# Antibody substitutions against an excisionase family DNA binding protein

The target, an excisionase family DNA binding protein from Actinomycetes: MRQSTLGIDDLRRLRSLVITRQEAAEALGVDPRTITVGIEDGTIPSVKIGRRVVIPREKFLARFADDTTAD

The starting antibody Fv: VH: QVQLVQSGAEVKKPGSSVKVSCKASGYTFTEYLIHWVRQAPGQGLEWMGIILPADGTTYYNQRFKGRVTITADESTSTAYMELSSLRSEDTAVYYCARSDFYTDILQYWGQGTLVTVSS VL: DIVMTQTPLSLSVTPGQPASISCRSSQSLLDDDGDNWLHWYLQKPGQSPQLLIYKASNRASGVPDRFSGSGSGTDFTLKISRVEAEDVGVYYCMQNEEYPHTFGQGTKLEIK

Computed backbone of the complex, before any changes:
Amino acid sequence: MRQSTLGIDDLRRLRSLVITRQEAAEALGVDPRTITVGIEDGTIPSVKIGRRVVIPREKFLARFADDTTAD
Amino acid sequence: QVQLVQSGAEVKKPGSSVKVSCKASGYTFTEYLIHWVRQAPGQGLEWMGIILPADGTTYYNQRFKGRVTITADESTSTAYMELSSLRSEDTAVYYCARSDFYTDILQYWGQGTLVTVSS
Amino acid sequence: DIVMTQTPLSLSVTPGQPASISCRSSQSLLDDDGDNWLHWYLQKPGQSPQLLIYKASNRASGVPDRFSGSGSGTDFTLKISRVEAEDVGVYYCMQNEEYPHTFGQGTKLEIK
């Protein structure tokens, strides 16, 4: 039972400096496979931490958020 | 064994800057987060900001209004916190602390660095 | 910013007696998965802070079972069932539900 779908402005309220592919997909309104493709071609910022690939929240917001959302 | 070793105490004049280092050992530096927390004499703890060393992504407490800069050098496994335009109320012990990115819980702390700002 | 309010700010306890520290947050720290992003730290005299309790109720490694945490949402409690001399120091609650992370003012525990 989901309370709500994450929007891009909701990402600033998340408690982590990184976000998951699922969170990014929800914020952009796309399928997670689209996020995976964007990571592979460099359109979505990513960083490898150990064996995992994560999405730095602030870089993601800078690229995809509206120009005045944070202030 | 996870260890965070900070640079030594500093005495600074108002208006100057200080850069405190935090050398990490006992783990893969780029796999964890580094926070900076300060404590004025006889006062509580104040969170200053965080860095993801793997790519340099940061988030700062707005109370410092752009005076704080946090950086990391992967080649030396060292994080840095620079505080500019120092005031007497910036006199404090500055701590670095490590967390994982899943929980962001500050489990390992450096020994602290006293920065004294006086004329 | 989430404001964290501790009570009392100072506590003097006879050895062997219980102690209780309250922490209230200005916003809920309970996430959708049922976790409370509230943590307790002890700073012993002359030392760095050390983690005691994470996510409201989980003892960190090496922490004696006389320490327990409880609460949810906006109201949290740290209890020490029988205070010992080594428990002296300042206790802080801390939230990491959102940035900036914030601490309570601290509660100084002294032995009477």
């Amino acid at each position: 039972m989901r309370q709500s779908t994450l929007g891009i402005d909701d990402l600033r309220r998340l408690r982590s400096l990184v976000i998951t592919r699922q969170e990014a997909a929800e914020a952009l309104g796309v399928d997670p496979r689209t996020i995976t493709v964007g990571i592979e071609d460099g359109t979505i910022p990513s960083v490898k931490i150990g064996r995992r690939v994560v999405i730095p929240r602030e870089k993601f917001l800078a690229r995809f958020a509206d120009d005045t959302t944070a202030d | 064994q996870v260890q965070l070793v900070q640079s030594g105490a500093e005495v600074k004049k108002p208006g100057s800057s200080v850069k405190v280092s935090c050398k990490a050992s006992g783990y893969t530096f780029t796999e964890y987060l580094i926070h900076w927390v300060r404590q004025a004499p006889g006062q509580g703890l104040e969170w200053m900001g965080i860095i993801l060393p793997a790519d340099g992504t940061t988030y700062y407490n707005q109370r410092f209004k752009g005076r704080v800069t946090i950086t990391a050098d992967e080649s030396t496994s060292t994080a840095y916190m620079e505080l500019s335009s120092l005031r007497s109320e910036d006199t404090a012990v500055y701590y670095c602390a490590r967390s994982d990115f899943y929980t962001d819980i500050l489990q390992y702390w450096g020994q602290g660095t006293l920065v004294t700002v006086s004329s | 910013d989430i404001v964290m309010t501790q009570t009392p700010l100072s506590l003097s306890v006879t050895p062997g007696q219980p102690a209780s520290i309250s922490c209230r947050s200005s916003q809920s720290l309970l996430d959708d998965d049922g976790d409370n992003w509230l943590h307790w730290y002890l700073q012993k005299p002359g030392q760095s802070p050390q983690l005691l309790i994470y996510k409201a109720s989980n003892r960190a490694s090496g922490v004696p079972d006389r320490f327990s945490g409880s609460g949810s949402g906006t109201d949290f409690t740290l209890k020490i069932s029988r205070v010992e001399a080594e428990d002296v120091g300042v206790y802080y609650c801390m939230q990491n539900e959102e940035y900036p992370h914030t601490f309570g003012q601290g509660t100084k525990l002294e032995i009477k």

The site combines a hydrophobic patch (L17, V18, V47, I49, V54, P56) with basic residues (R15, R52, R57, K59) and the acidic E58. Binder residues are marked VH or VL, and unmarked residues are the target's. Numbering runs sequentially along each chain.

All structures and binding effects here are computed predictions, not experimental measurements. Each variant is built on and compared with the baseline, the best design so far.

## Variant 1

Q: Is VH L52F predicted to give a stronger binder, a weaker binder or no change?

A: A much weaker binder. In CDR-H2, VH L52 grazes L17, V18, V47 and I49. The variant cannot be placed reliably, perhaps because the rigid ring crowds this patch.

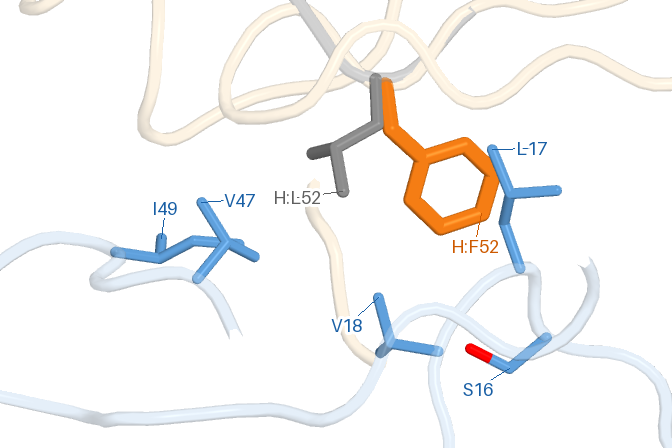
VH L52F overlaid on the baseline pose, with the old side chain gray, the new one orange and target residues, including L17, V18, V47 and I49, blue. Here and below, any dashes link polar atoms that lie close in one sampled model; the text goes by what most predictions agree on, which may be fewer bonds.

## Variant 2

Q: What do VH L52V and VL W37D do to the predicted strength of the complex?

A: They weaken it greatly, leaving its geometry uncertain. Valine has less reach toward the hydrophobic patch, and aspartate removes the framework ring that rests against R15. Either could be responsible.

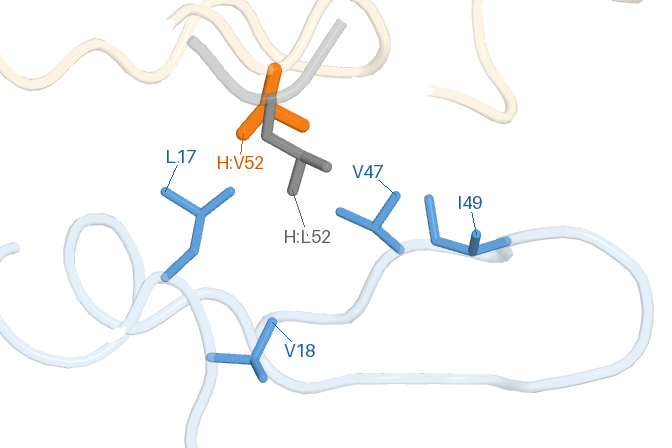
VH L52V with L17, V18, V47 and I49.

## Variant 3

Q: Would VH T30V, VH Y102K and VH D104W help or hurt the interaction?

A: Hurt, the prediction says. VH T30 and VH D104 only brush I49 and R15, respectively, while VH Y102 in CDR-H3 lies against R52 and hydrogen-bonds to it. No dependable structure emerges, but adding lysine and removing an acid near arginines may be electrostatically unfavorable.

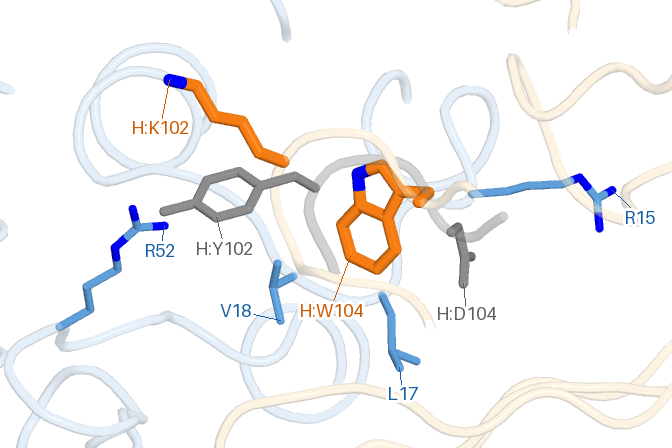
VH D104W and VH Y102K with R15, L17, V18 and R52.

## Variant 4

Q: Would VH D55Q and VH T57K tighten or loosen the modelled grip?

A: Loosen it sharply. In CDR-H2, VH D55 forms a salt bridge with K59, and VH T57 sits against L17, P56 and E58. The new contacts are uncertain, but glutamine cannot keep the salt bridge, and lysine adds positive charge near K59.

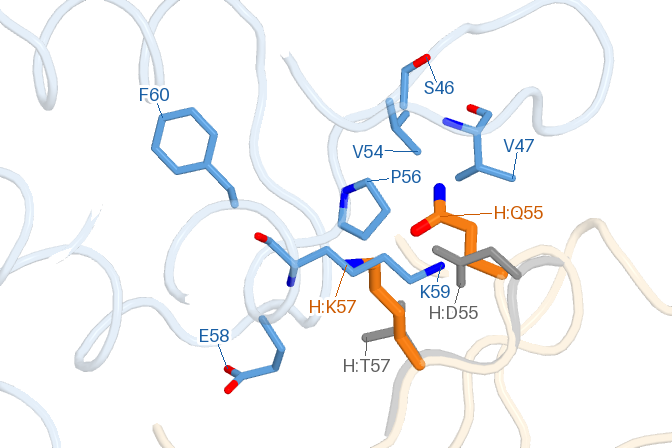
VH D55Q and VH T57K overlaid on the baseline pose, with V47, P56, E58 and K59.

## Variant 5

Q: Do VH L52Y and VH Y102M strengthen or weaken the predicted complex?

A: They weaken it greatly, and no clear binding mode remains. Methionine gives up the hydrogen bond to R52. However, a ring at VH 52 is costly by itself in variant 1, so the new tyrosine may suffice to explain the loss.

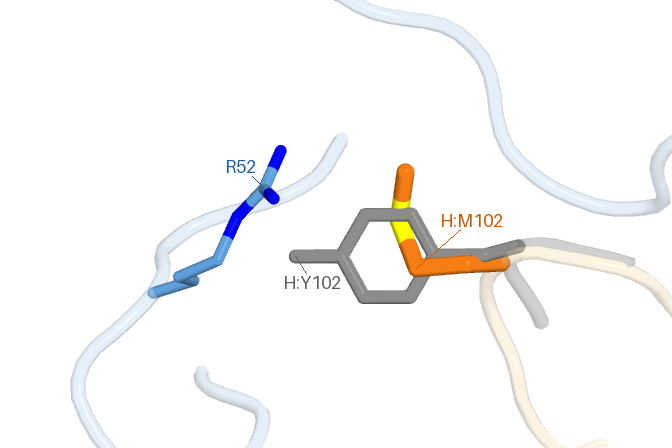
VH Y102M overlaid on the baseline pose, with R52.

## Variant 6

Q: Where do VH D55Y, VH T57E and VL W37Q together belong: stronger binder, weaker binder or no change?

A: A much weaker predicted binder, with no trustworthy placement. It loses both the acid that pairs with K59 and the ring against R15. Glutamate at VH 57 may also repel E58.

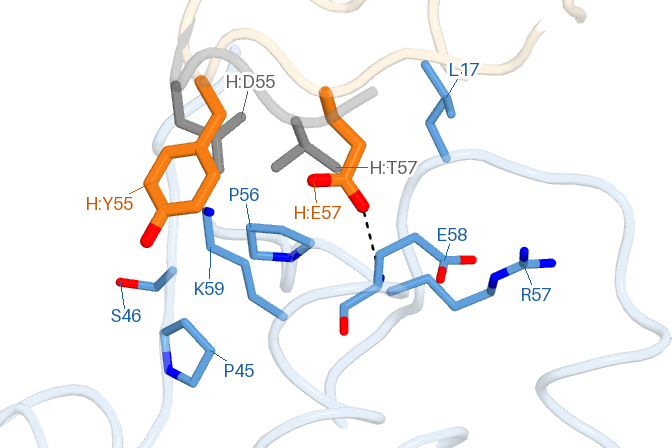
VH D55Y and VH T57E with L17, P56, E58 and K59.

## Variant 7

Q: What does VL E98Y do to the computed strength of the complex?

A: Nothing notable, so the baseline stays. In CDR-L3, glutamate skims R13 and R15. Tyrosine skims only R13, while neighboring VL Y99 gains packing against R15. The position appears peripheral.

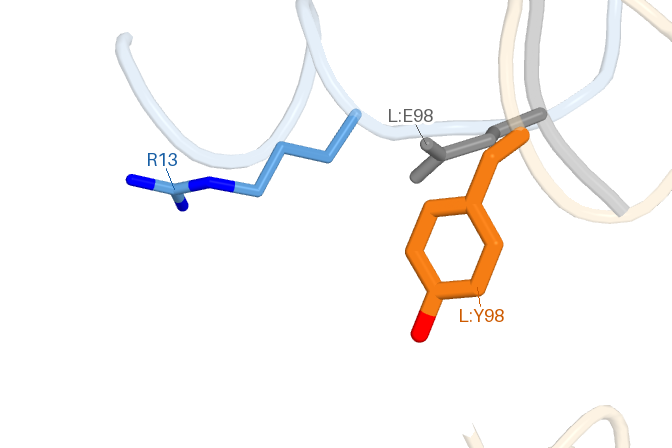
VL E98Y with R13.

## Variant 8

Q: Would VH E31W, VH A54M and VH T103E help or hurt predicted binding?

A: Hurt, badly. VH E31 in CDR-H1 rests on I49, while VH A54 grazes V47 and VH T103 grazes R15. Every replacement is larger, so crowding is plausible, though the model is too uncertain to show it.

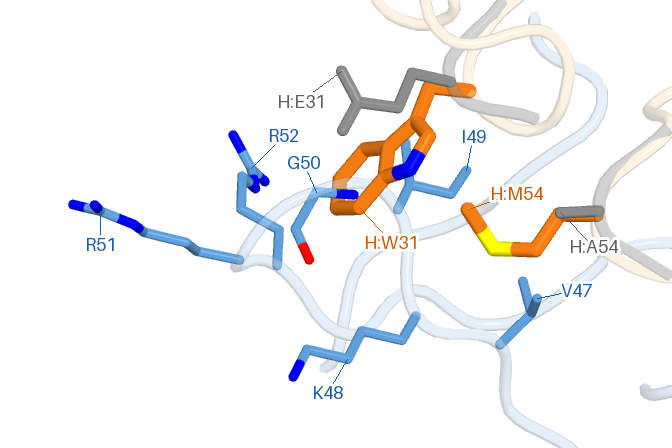
VH E31W and VH A54M overlaid on the baseline pose, with V47, K48, I49 and G50.

## Variant 9

Q: Would VH E31L, VH L52I and VH Y59F tighten or loosen the modelled grip?

A: Loosen it. These substitutions remove a charge beside I49, shift a side-chain branch at the hydrophobic patch and strip the hydroxyl from the ring against E58. Without a reliable structure, the cause stays open.

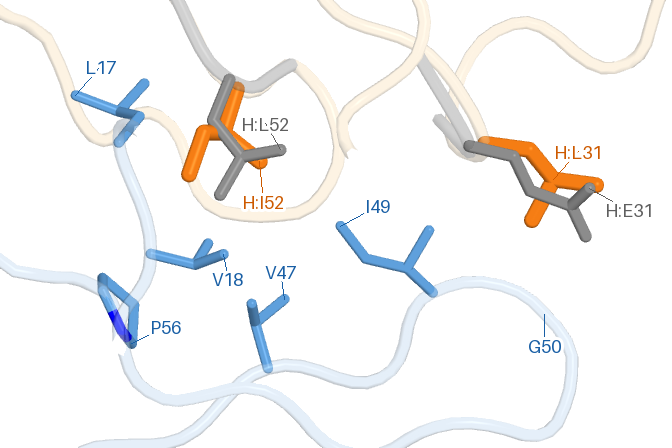
VH L52I and VH E31L with L17, V18, V47 and I49.

## Variant 10

Q: Does VH Y59N strengthen or weaken the predicted complex?

A: Neither appreciably, and it is not kept. Tyrosine in CDR-H2 leans on E58, whereas asparagine only brushes L17, R57 and E58. The ring seems dispensable.

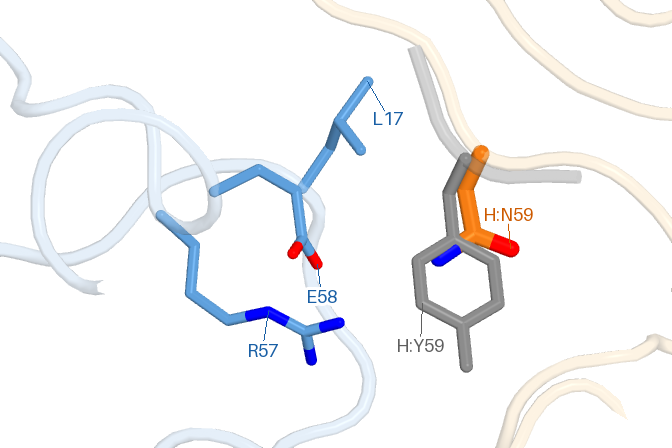
VH Y59N with L17, R57 and E58.

## Variant 11

Q: Which bin fits VH E31F, VH T57W and VH Y102Q together: stronger binder, weaker binder or no change?

A: A far weaker predicted binder, with unresolved contacts. Large rings replace glutamate beside I49 and threonine beside L17, P56 and E58, while the ring against R52 disappears. Added bulk may be the problem, but this variant cannot separate the effects.

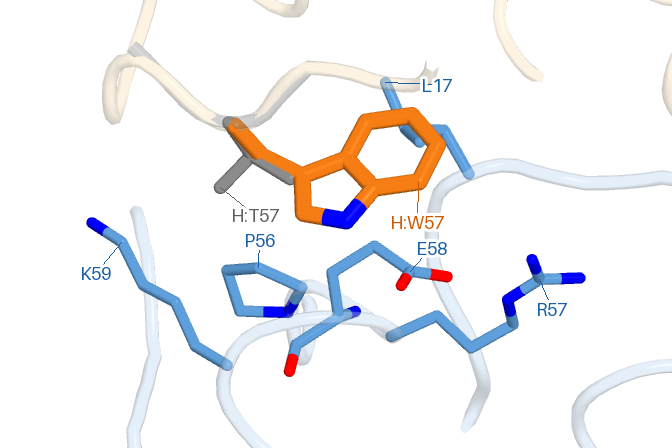
VH T57W overlaid on the baseline pose, with L17, P56, E58 and K59.

## Variant 12

Q: What does VH Y102Q alone do to the predicted strength of the complex?

A: It strengthens it, and this becomes the baseline. Tyrosine has packing and a hydrogen bond with R52, plus a backbone hydrogen bond to R15. Glutamine only grazes both arginines, so the contacts do not explain the gain. The result suggests that variant 11 suffers from one or both of its added rings.

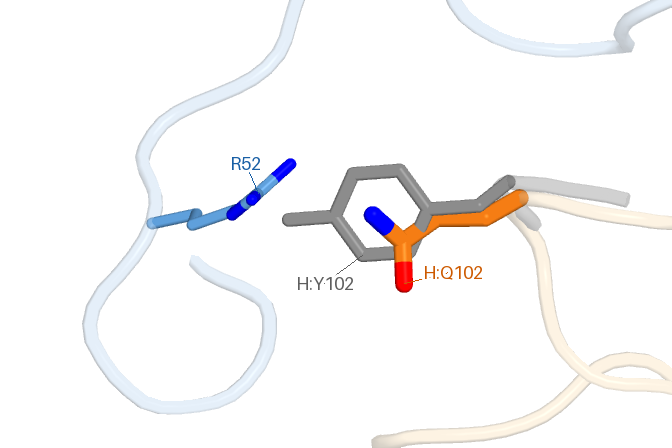
VH Y102Q with R52.

## Variant 13

Q: Would VH Y59I and VL W37Y help or hurt the modelled interaction?

A: Help, and both join the baseline. VH I59 keeps the contact with E58 and adds packing against L17, a good match for an aliphatic side chain. VL Y37 still lies against R15 and now hydrogen-bonds to it. VH D55 also gains packing with K59. Neither substitution can be credited alone.

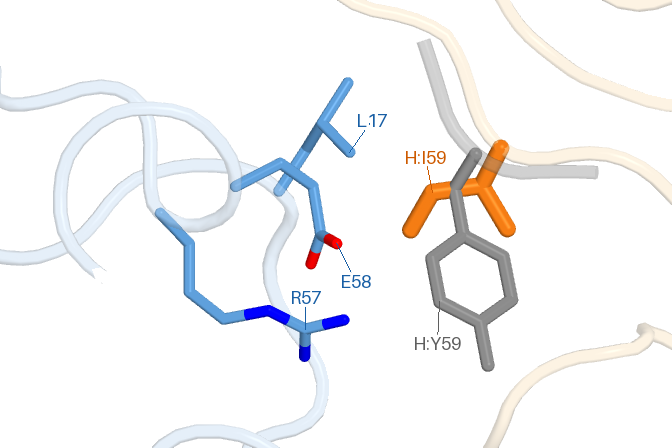
VH Y59I with L17, R57 and E58.

## Variant 14

Q: Would VH T57L, VL D31L and VL D33T tighten or loosen the predicted grip?

A: Loosen it severely, leaving no convincing arrangement. Leucine may be too large for threonine's place against L17 and E58. The CDR-L1 aspartates touch R15 only lightly, but charges attract at a distance, so their loss may also matter.

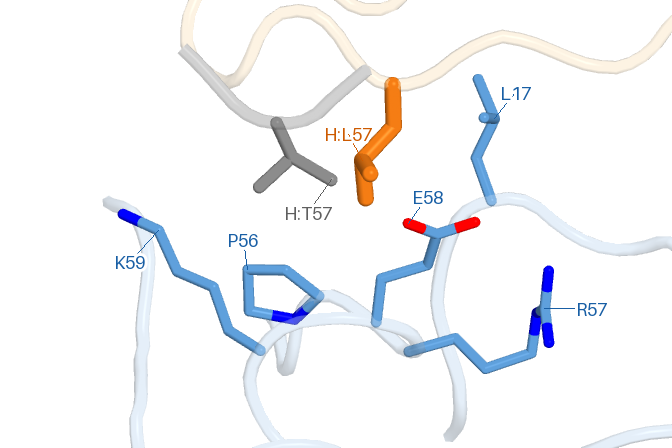
VH T57L with L17, P56, E58 and K59.

## Variant 15

Q: Do VH T57S, VH F101L and VH Q102D strengthen or weaken the computed complex?

A: They strengthen it, and all three enter the baseline. VH D102 keeps the backbone hydrogen bond to R15 that glutamine makes in the preceding baseline, and adds a salt bridge with R52. VH L101 retains phenylalanine's packing with V18 and I49, but not with R52 and V54. VH S57 trades packing against L17 and E58 for light contact with L17, P56 and K59. The new charge pair plausibly drives the gain, though it is not tested alone.

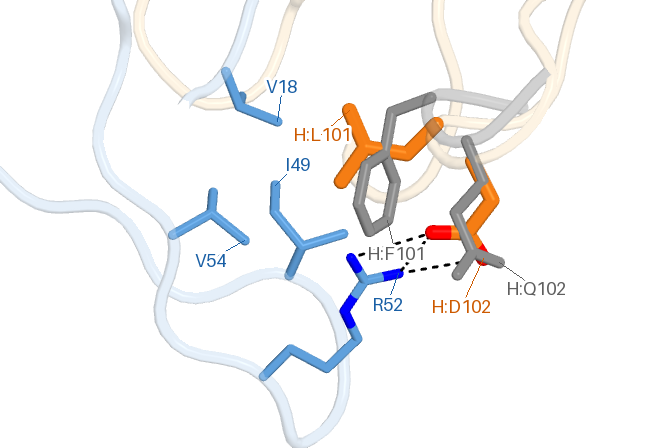
VH F101L and VH Q102D with V18, I49, R52 and V54.

## Variant 16

Q: Is VH L52K predicted to give a stronger binder, a weaker binder or no change?

A: A much weaker binder. Leucine's light contacts with L17, V18, V47 and I49 give way to a different binding pose, in which lysine hydrogen-bonds to the K48 backbone. The hydrophobic patch probably accommodates a charge poorly.

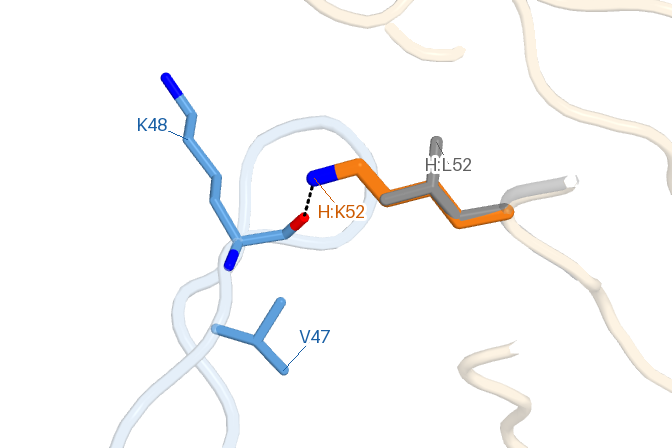
VH L52K with V47 and K48, the baseline binder overlaid on the new pose.

## The resulting design

The best design is variant 15: VH: QVQLVQSGAEVKKPGSSVKVSCKASGYTFTEYLIHWVRQAPGQGLEWMGIILPADGSTIYNQRFKGRVTITADESTSTAYMELSSLRSEDTAVYYCARSDLDTDILQYWGQGTLVTVSS VL: DIVMTQTPLSLSVTPGQPASISCRSSQSLLDDDGDNYLHWYLQKPGQSPQLLIYKASNRASGVPDRFSGSGSGTDFTLKISRVEAEDVGVYYCMQNEEYPHTFGQGTKLEIK

It carries VH T57S, VH Y59I, VH F101L, VH Y102D and VL W37Y. It is predicted to bind far better than the start, with a confidently modelled interface.

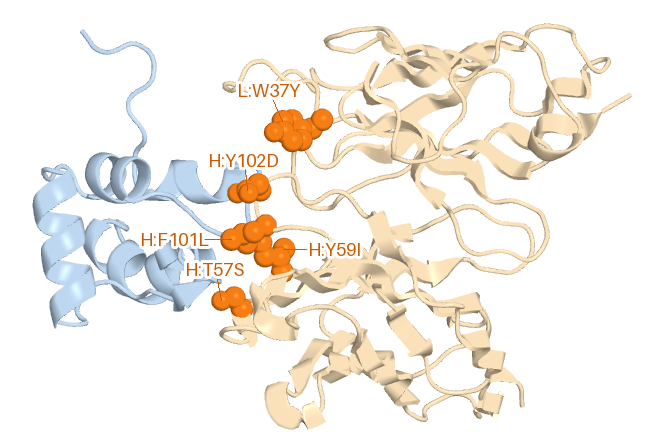
The final complex, with the target pale blue, the binder pale orange and side chains that differ from the start as orange spheres.

## What this target wants

The predictions favor acids facing the target's basic residues: VH D55 with K59, VH D102 with R52 and VL D31 with R15. Tyrosines combine packing with hydrogen bonds, VL Y37 at R15 and VL Y99 at R57 and the L17 backbone.

On the hydrophobic patch, they favor medium aliphatic side chains: VH I59 against L17, VH L101 against V18 and I49, and leucine kept at VH 52. Despite that leucine's light contacts, every variant replacing it fares worse, including those with phenylalanine or lysine alone.

The remaining cautions rest on combined substitutions and are less certain. Keep VH 57 small and VH E31 against I49 and G50, and avoid losing the ring at VL 37 or the acids near R15 and K59.